How does a binder grip a surface that is greasy in one place and charged in another? The target, a TfoX/Sxy family protein from Alphaproteobacteria, presents methionines and aromatic rings alongside lysines and arginines. The binder is a nanobody, numbered sequentially, as is the target. All structures and binding effects here are computed estimates, untested by experiment.

Target: MMTSSQTAYADVLERYRELVADTAGEKVKGKASPNTSMNGNMFSFLDKTGTLCIRLSEEDRAAFAADFEAGPVVQYGAVMKEYVSVPLQVLADPDALGGWFARSLAHAQSLPAKATRKK

Starting nanobody: QVQLQESGGGLVQAGGSLRLSCAASGHTFSIYGMGWFRQAPGKEREFVGAIDSDGDETSYADSVKDRFTISRDNAKNTVYLEMNNLKPEDTAVYYCAAARGDIPQLLFRDNYDYWGQGTQVTVSS

This is the structural model for those sequences.
């Protein structure tokens, strides 16, 4: 049981790192909670179960839901309204995954810069 | 370097209220988002709520939504957790924490760099 989950996690983490390097030219941040941000806005993360979650615009979330059964993403008991979980069939398809990840990045780029730069 | 110290915990009857405070010292408090977490015996530390560095956005766990309110006073380097309509399942050690980043990042306990020592809240039935 745990061995199967650990094997799946390692595979997903490696694919996530490759995806981020290929798409954004950036690196995954975080040791226990791998994630990516653009201008202080987080737009993707890998949860503790190995599920990749990406932030999308409302329009792109609707398009994602039309092709996949995607429920709300919940982390530590809080609903992450702008996020969707990426199903295994998309994770296994580098072109589809790259496309959705690029939409996520573009959405993050459109958001106002946040966090440490505001005074 | 940020140092955090919680206060305001105690024993309260179900349906009651408490306000926790978290005093911060060290470098610029206003660049940090702040979170409240809680840990019951034998359980992992769980997210309660978070507030961004300028106080514009907040987020809460569903279990405490509409009962708990986070606020901050950057002039006093203090963040607050106002807890109303307390239930026995709210019994836990409550921790404040600080991190750089926005609300999505502030939902993950692993993204926090600084933690207080915790204050006990006990809700009796």
């Amino acid at each position: 049981m745990m061995t199967s989950s650990q094997t799946a996690y390692a595979d997903v983490l490696e694919r996530y790192r490759e995806l981020v390097a290929d798409t954004a030219g950036e690196k995954v941040k975080g040791k226990a909670s791998p994630n990516t941000s653009m201008n202080g806005n987080m737009f993707s993360f890998l949860d503790k179960t190995g599920t990749l979650c990406i932030r999308l615009s409302e329009e792109d979330r609707a398009a994602f839901a039309a092709d996949f059964e995607a429920g709300p993403v919940v982390q530590y008991g809080a609903v992450m309204k702008e996020y969707v979980s990426v199903p295994l069939q998309v994770l296994a398809d580098p072109d589809a995954l790259g496309g959705w990840f690029a939409r996520s990045l573009a959405h993050a780029q459109s958001l106002p810069a946040k966090a440490t730069r505001k005074k | 370097q940020v140092q955090l110290q919680e206060s305001g915990g105690g024993l309260v009857q179900a349906g009651g209220s408490l306000r926790l405070s978290c005093a911060a010292s060290g470098h610029t408090f206003s660049i940090y988002g702040m979170g409240w977490f809680r840990q019951a015996p034998g359980k992992e530390r769980e997210f309660v709520g978070a507030i961004d560095s300028d106080g514009d956005e907040t987020s809460y766990a569903d279990s405490v939504k509409d009962r708990f309110t986070i606020s901050r006073d950057n002039a006093k380097n203090t963040v607050y957790l106002e807890m109303n309509n307390l239930k026995p399942e709210d019994t836990a050690v409550y921790y404040c924490a600080a991190a750089r980043g926005d609300i999505p990042q502030l939902l993950f306990r692993d993204n926090y760099d600084y933690w207080g020592q915790g204050t006990q809240v006990t809700v009796s039935s």

Initially, the binder's CDR3 loop lays Leu107 and Phe108 against the target's greasy patch, while its CDR2 residue Glu57 pairs with target Lys114. Each step mutates the working design, the best so far.

Problem: Say whether mutating glycine 101 to lysine and leucine 107 to phenylalanine, both in CDR3, hurts or helps binding.

Solution: It hurts, by prediction. Gly101 grazes target Ala115, and Leu107 rests on target Ala78 and Met80. With both enlarged, no reliable pose emerges, and this step cannot apportion blame.

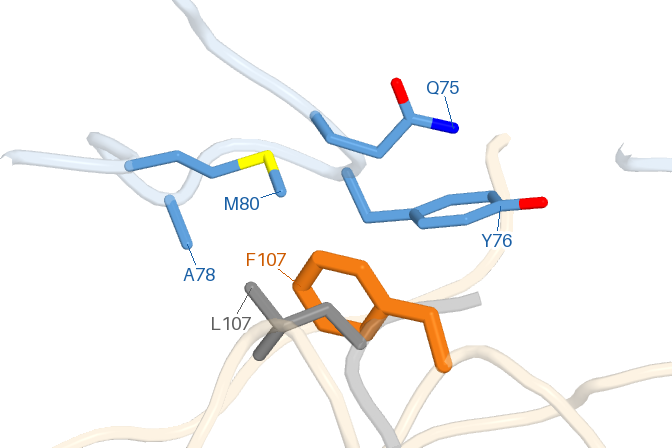
Leucine 107 to phenylalanine near target Gln75, Tyr76, Ala78 and Met80, with the old side chain gray, the new orange and target residues blue. Throughout, dashed lines are the polar contacts of just the one model drawn; the description keeps to bonds found in a majority of the models.

Problem: Rate arginine 100 to glutamine, in CDR3, as a modification.

Solution: Neutral, most likely, in the model. Arginine leans on target Thr116; glutamine instead touches target Ala115 and hydrogen-bonds to its backbone. Binder Asp102 gains a salt bridge to target Lys114, yet nothing improves overall, so the working design stays.

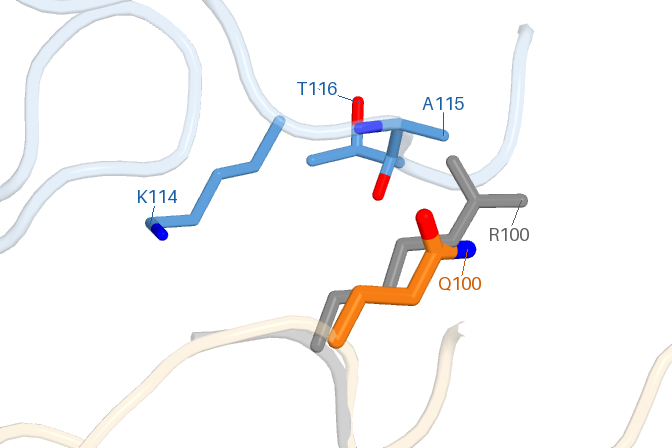
Arginine 100 to glutamine near target Lys114, Ala115 and Thr116.

Problem: Is aspartate 110 to threonine, in CDR3, an upgrade?

Solution: No, more of a predicted sidegrade, and it is not kept. The residue leaves target Ala32 to touch Lys29 and hydrogen-bond to Asn35. The pose shifts, with gains and losses that seem to cancel.

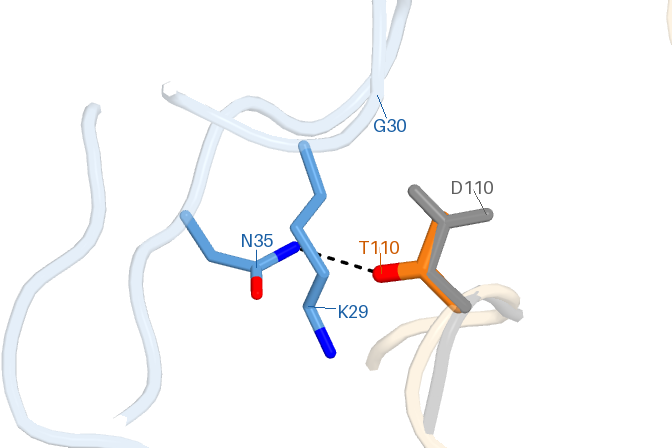
Aspartate 110 to threonine near target Lys29, Gly30 and Asn35.

Problem: Tell me whether glycine 101 to lysine alone gains or loses affinity.

Solution: It is expected to lose affinity. The faint contact with target Ala115 gives way to an uncertain pose. The loop may need glycine's flexibility, or nearby target lysine and arginine may repel the new charge.

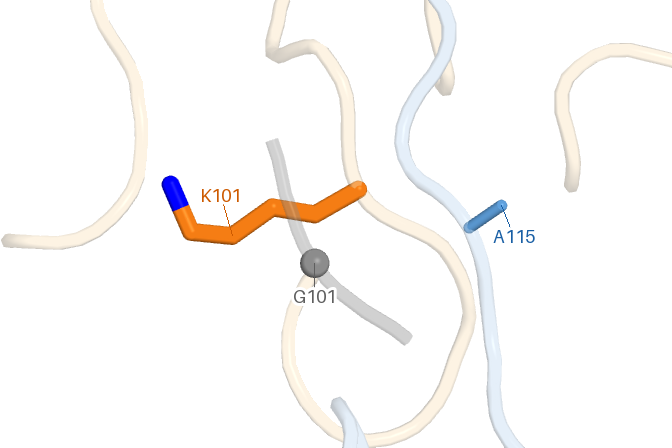
Glycine 101 to lysine near target Ala115.

Problem: Would arginine 100 to glutamate with aspartate 110 to glutamate hurt the binder's grip?

Solution: No, the model says it would improve it, and both mutations are kept. Position 100 moves from target Thr116 onto Lys114 and Ala115, hydrogen-bonding to the latter's backbone, while position 110 moves from target Ala32 to Gly30. As the pose shifts, binder Ser59 and Gln105 bond to the backbones of target Tyr76 and Gly40, respectively. Negative charge plausibly suits this basic region, but neither mutation can be credited alone.

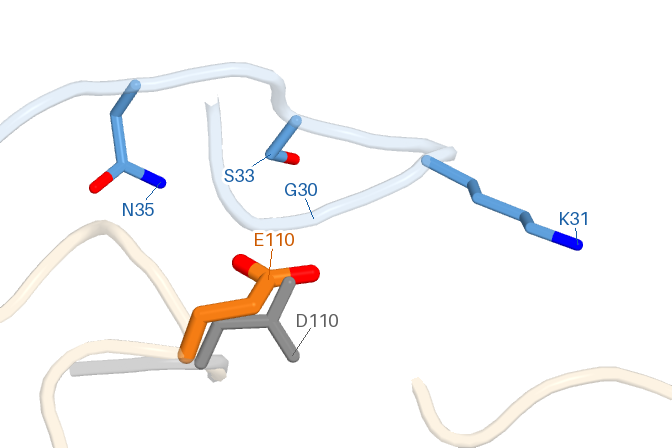
Aspartate 110 to glutamate near target Gly30, Lys31, Ser33 and Asn35.

Problem: Does glycine 33 to alanine, in CDR1, hurt binding?

Solution: Yes, predicted binding suffers badly. Gly33 has no steady target contact, so contacts do not explain why the pose becomes unreliable. Perhaps the methyl group crowds the nanobody's own loops.

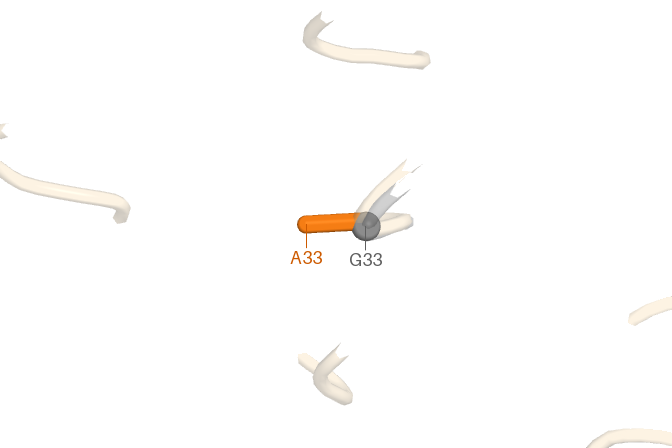
Glycine 33 to alanine, with no target residue close enough to draw.

Problem: Say whether isoleucine 103 to proline, in CDR3, hurts or helps.

Solution: It hurts predicted binding severely. Isoleucine only brushes target Ala78, yet the variant finds no convincing placement. Proline restricts the backbone and removes an amide hydrogen, which may distort the loop.

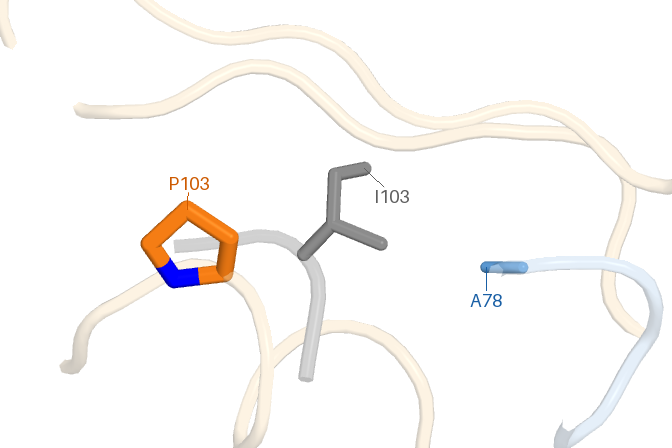
Isoleucine 103 to proline near target Ala78.

Problem: Rate aspartate 113 to glutamate, in CDR3.

Solution: Very harmful, by the modelled estimate. Aspartate hydrogen-bonds to target Thr116 and forms a salt bridge with target Arg117. Glutamate keeps the charge but yields no dependable pose, suggesting that reach matters too.

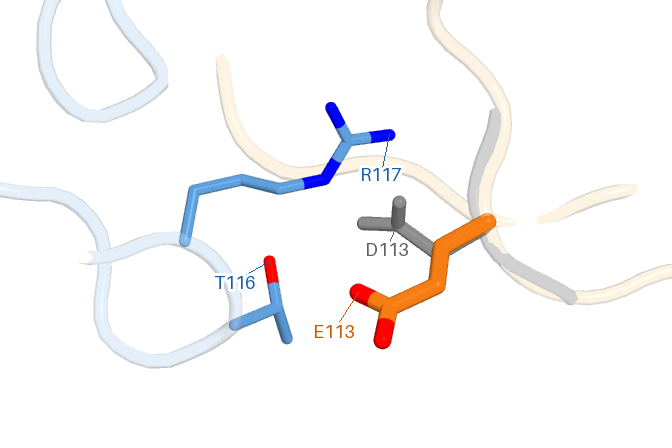
Aspartate 113 to glutamate near target Thr116 and Arg117.

Problem: Is leucine 107 to threonine with phenylalanine 108 to leucine an upgrade?

Solution: No, a predicted downgrade. Leu107 covers target Gln75, Tyr76 and Met80, and Phe108 covers target Ser33, Met42 and Phe45. Shrinking both and making one polar probably thins the hydrophobic packing; the pose becomes doubtful.

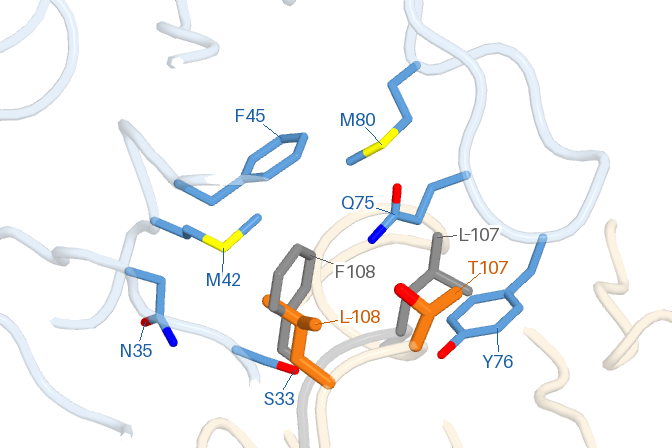
Leucine 107 to threonine and phenylalanine 108 to leucine near target Met42, Phe45, Tyr76 and Met80.

Problem: Tell me whether phenylalanine 108 to threonine with glutamate 110 to asparagine gains or loses affinity.

Solution: It loses much of its predicted affinity, and the model cannot place it securely. The ring against target Met42 and Phe45 is gone, as is the charge beside target Gly30. Either loss could matter.

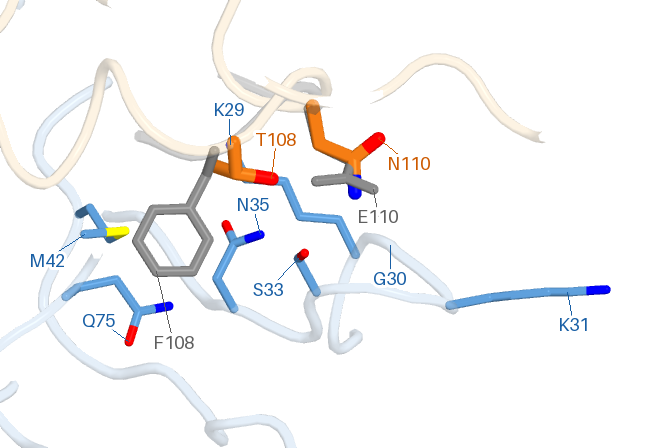
Phenylalanine 108 to threonine and glutamate 110 to asparagine near target Gly30, Ser33, Asn35 and Met42.

Problem: Would isoleucine 103 to methionine with leucine 107 to proline hurt the grip?

Solution: Yes, it is expected to weaken it greatly. The originals sit by target Ala78 and on target Gln75, Tyr76 and Met80, respectively; the variant has no settled pose. Proline may bend the loop, though methionine could contribute.

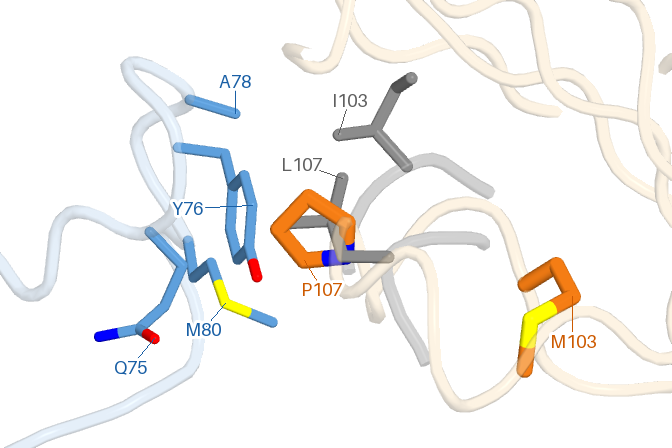
Isoleucine 103 to methionine and leucine 107 to proline near target Gln75, Tyr76, Ala78 and Met80.

Problem: Does serine 59 to phenylalanine, in CDR2, with glutamate 110 to asparagine hurt binding?

Solution: Yes, heavily, in the computed result, and the pose is uncertain. Phenylalanine lacks the hydroxyl with which serine can bond to target Tyr76's backbone, and asparagine removes the charge near target Gly30. Their effects cannot be separated.

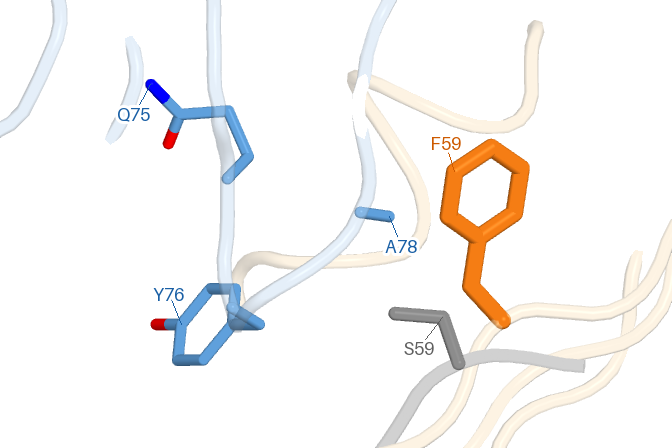
Serine 59 to phenylalanine near target Gln75, Tyr76 and Ala78.

Problem: Say whether phenylalanine 108 to tryptophan hurts or helps.

Solution: It hurts predicted binding sharply. Phenylalanine nestles against target Ser33, Met42 and Phe45, whereas tryptophan gives no credible pose. Since variants with smaller residues here also lose, the spot may fit a single ring closely.

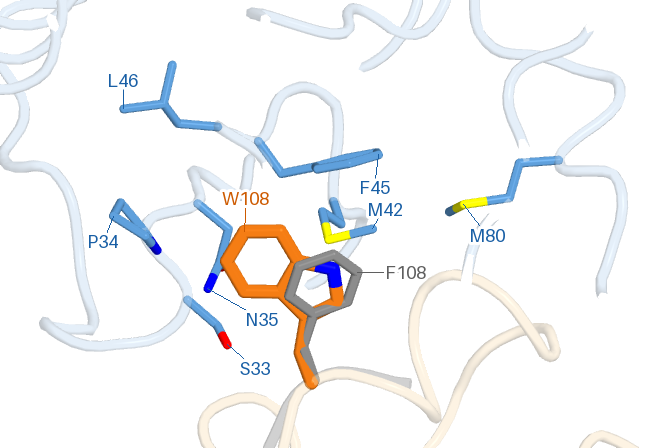
Phenylalanine 108 to tryptophan near target Ser33, Met42, Phe45 and Met80.

Problem: Rate proline 104 to alanine, in CDR3.

Solution: Beneficial, by prediction, and it joins the working design. Proline touches target Met80; alanine meets target Met42 and Tyr83, perhaps because the backbone is freer. In the shifted pose, binder Asp52 pairs with target Lys114 and binder Asp62 regains a backbone bond to target Gly77, while binder Ser59 and Glu100 lose their hydrogen bonds.

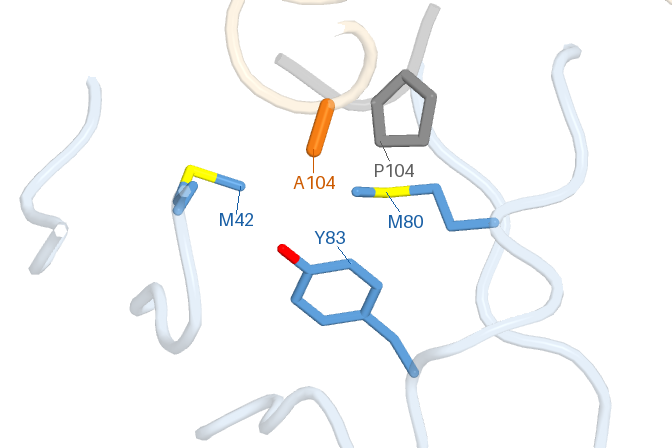
Proline 104 to alanine near target Met42, Met80 and Tyr83.

Problem: Is leucine 107 to phenylalanine, on its own, an upgrade?

Solution: No, a steep predicted downgrade. Leucine lies on target Ala78 and Met80, and the ring leaves the pose unresolved, probably because it is too bulky.

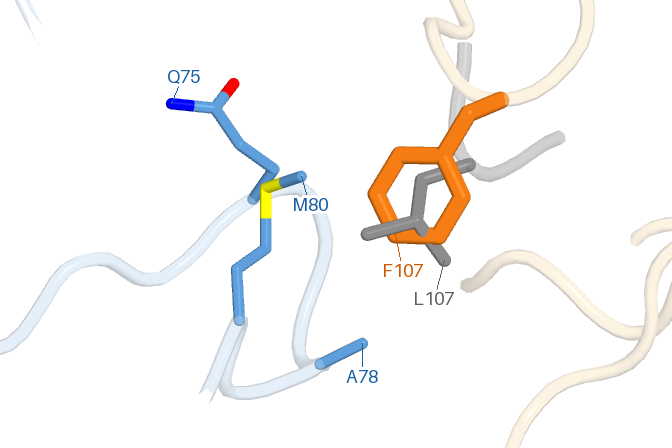
Leucine 107 to phenylalanine near target Gln75, Ala78 and Met80.

Problem: Tell me whether glutamine 105 to tyrosine, in CDR3, gains or loses affinity.

Solution: It gains predicted affinity and is carried forward. Glutamine hydrogen-bonds to target Asn35 and Ser37 and touches Met42. Tyrosine gives up those bonds to lie against Asn35 and Met42, so broad ring packing appears worth more here. Binder Glu57 also regains its salt bridge to target Lys114, though binder Ala104 leaves target Met42.

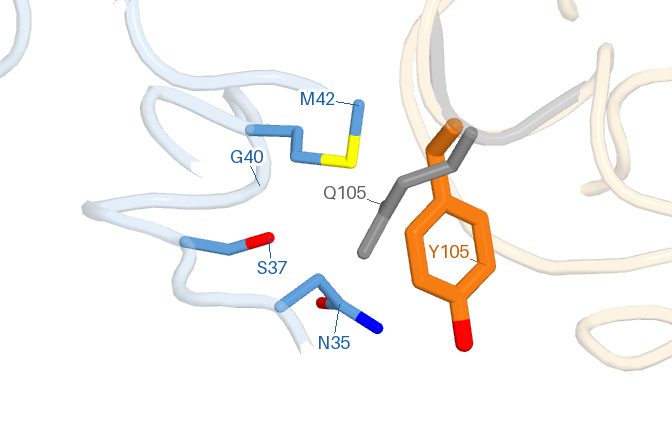
Glutamine 105 to tyrosine near target Asn35, Ser37, Gly40 and Met42.

Problem: Would tyrosine 105 to arginine hurt the grip?

Solution: Yes, it would weaken modelled binding, so tyrosine stays. Arginine still touches target Met42 but loses target Asn35. A flexible, charged chain seems a poor substitute for the ring.

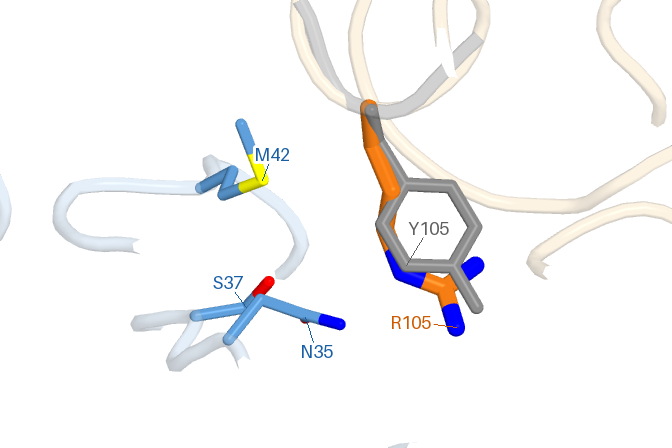
Tyrosine 105 to arginine near target Asn35, Ser37 and Met42.

Problem: Does leucine 107 to valine hurt binding?

Solution: No, it is predicted to help, and it is kept. Valine retains target Ala78 and Met80 and adds Gln75 and Tyr76, although binder framework residue Phe47 loses that tyrosine. A compact hydrophobic group probably seats more snugly.

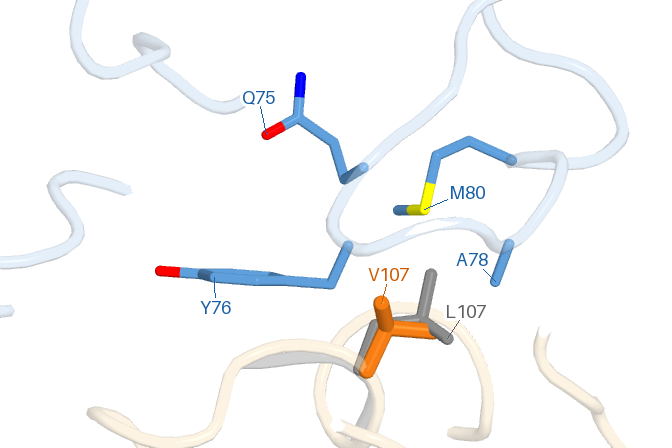
Leucine 107 to valine near target Gln75, Tyr76, Ala78 and Met80.

The best design carries Glu100, Ala104, Tyr105, Val107 and Glu110. It has a confidently modelled interface and is predicted to bind far better than the start.

Final nanobody: QVQLQESGGGLVQAGGSLRLSCAASGHTFSIYGMGWFRQAPGKEREFVGAIDSDGDETSYADSVKDRFTISRDNAKNTVYLEMNNLKPEDTAVYYCAAAEGDIAYLVFRENYDYWGQGTQVTVSS

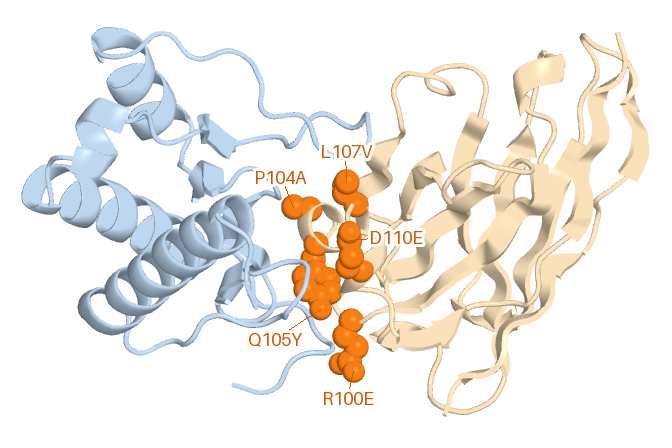
The final complex, target pale blue and binder pale orange, with side chains that differ from the start as orange spheres.

For this target, the predictions favor closely sized hydrophobic residues in CDR3: Phe108 against target Met42, Phe45 and Tyr76, compact Val107 against target Gln75, Tyr76, Ala78 and Met80, aromatic Tyr105 against target Asn35 and Met42, and small Ala104 against target Tyr83. Around them they favor acids, with binder Asp52 and Glu57 pairing with target Lys114, binder Asp102 with target Arg55, binder Glu110 with target Lys48, and binder Glu100 resting on target Arg117.

They disfavor larger rings at binder positions 107 and 108, positive charge at 101 and 105, proline at 103, and even the modest enlargement of binder Gly33 or Asp113.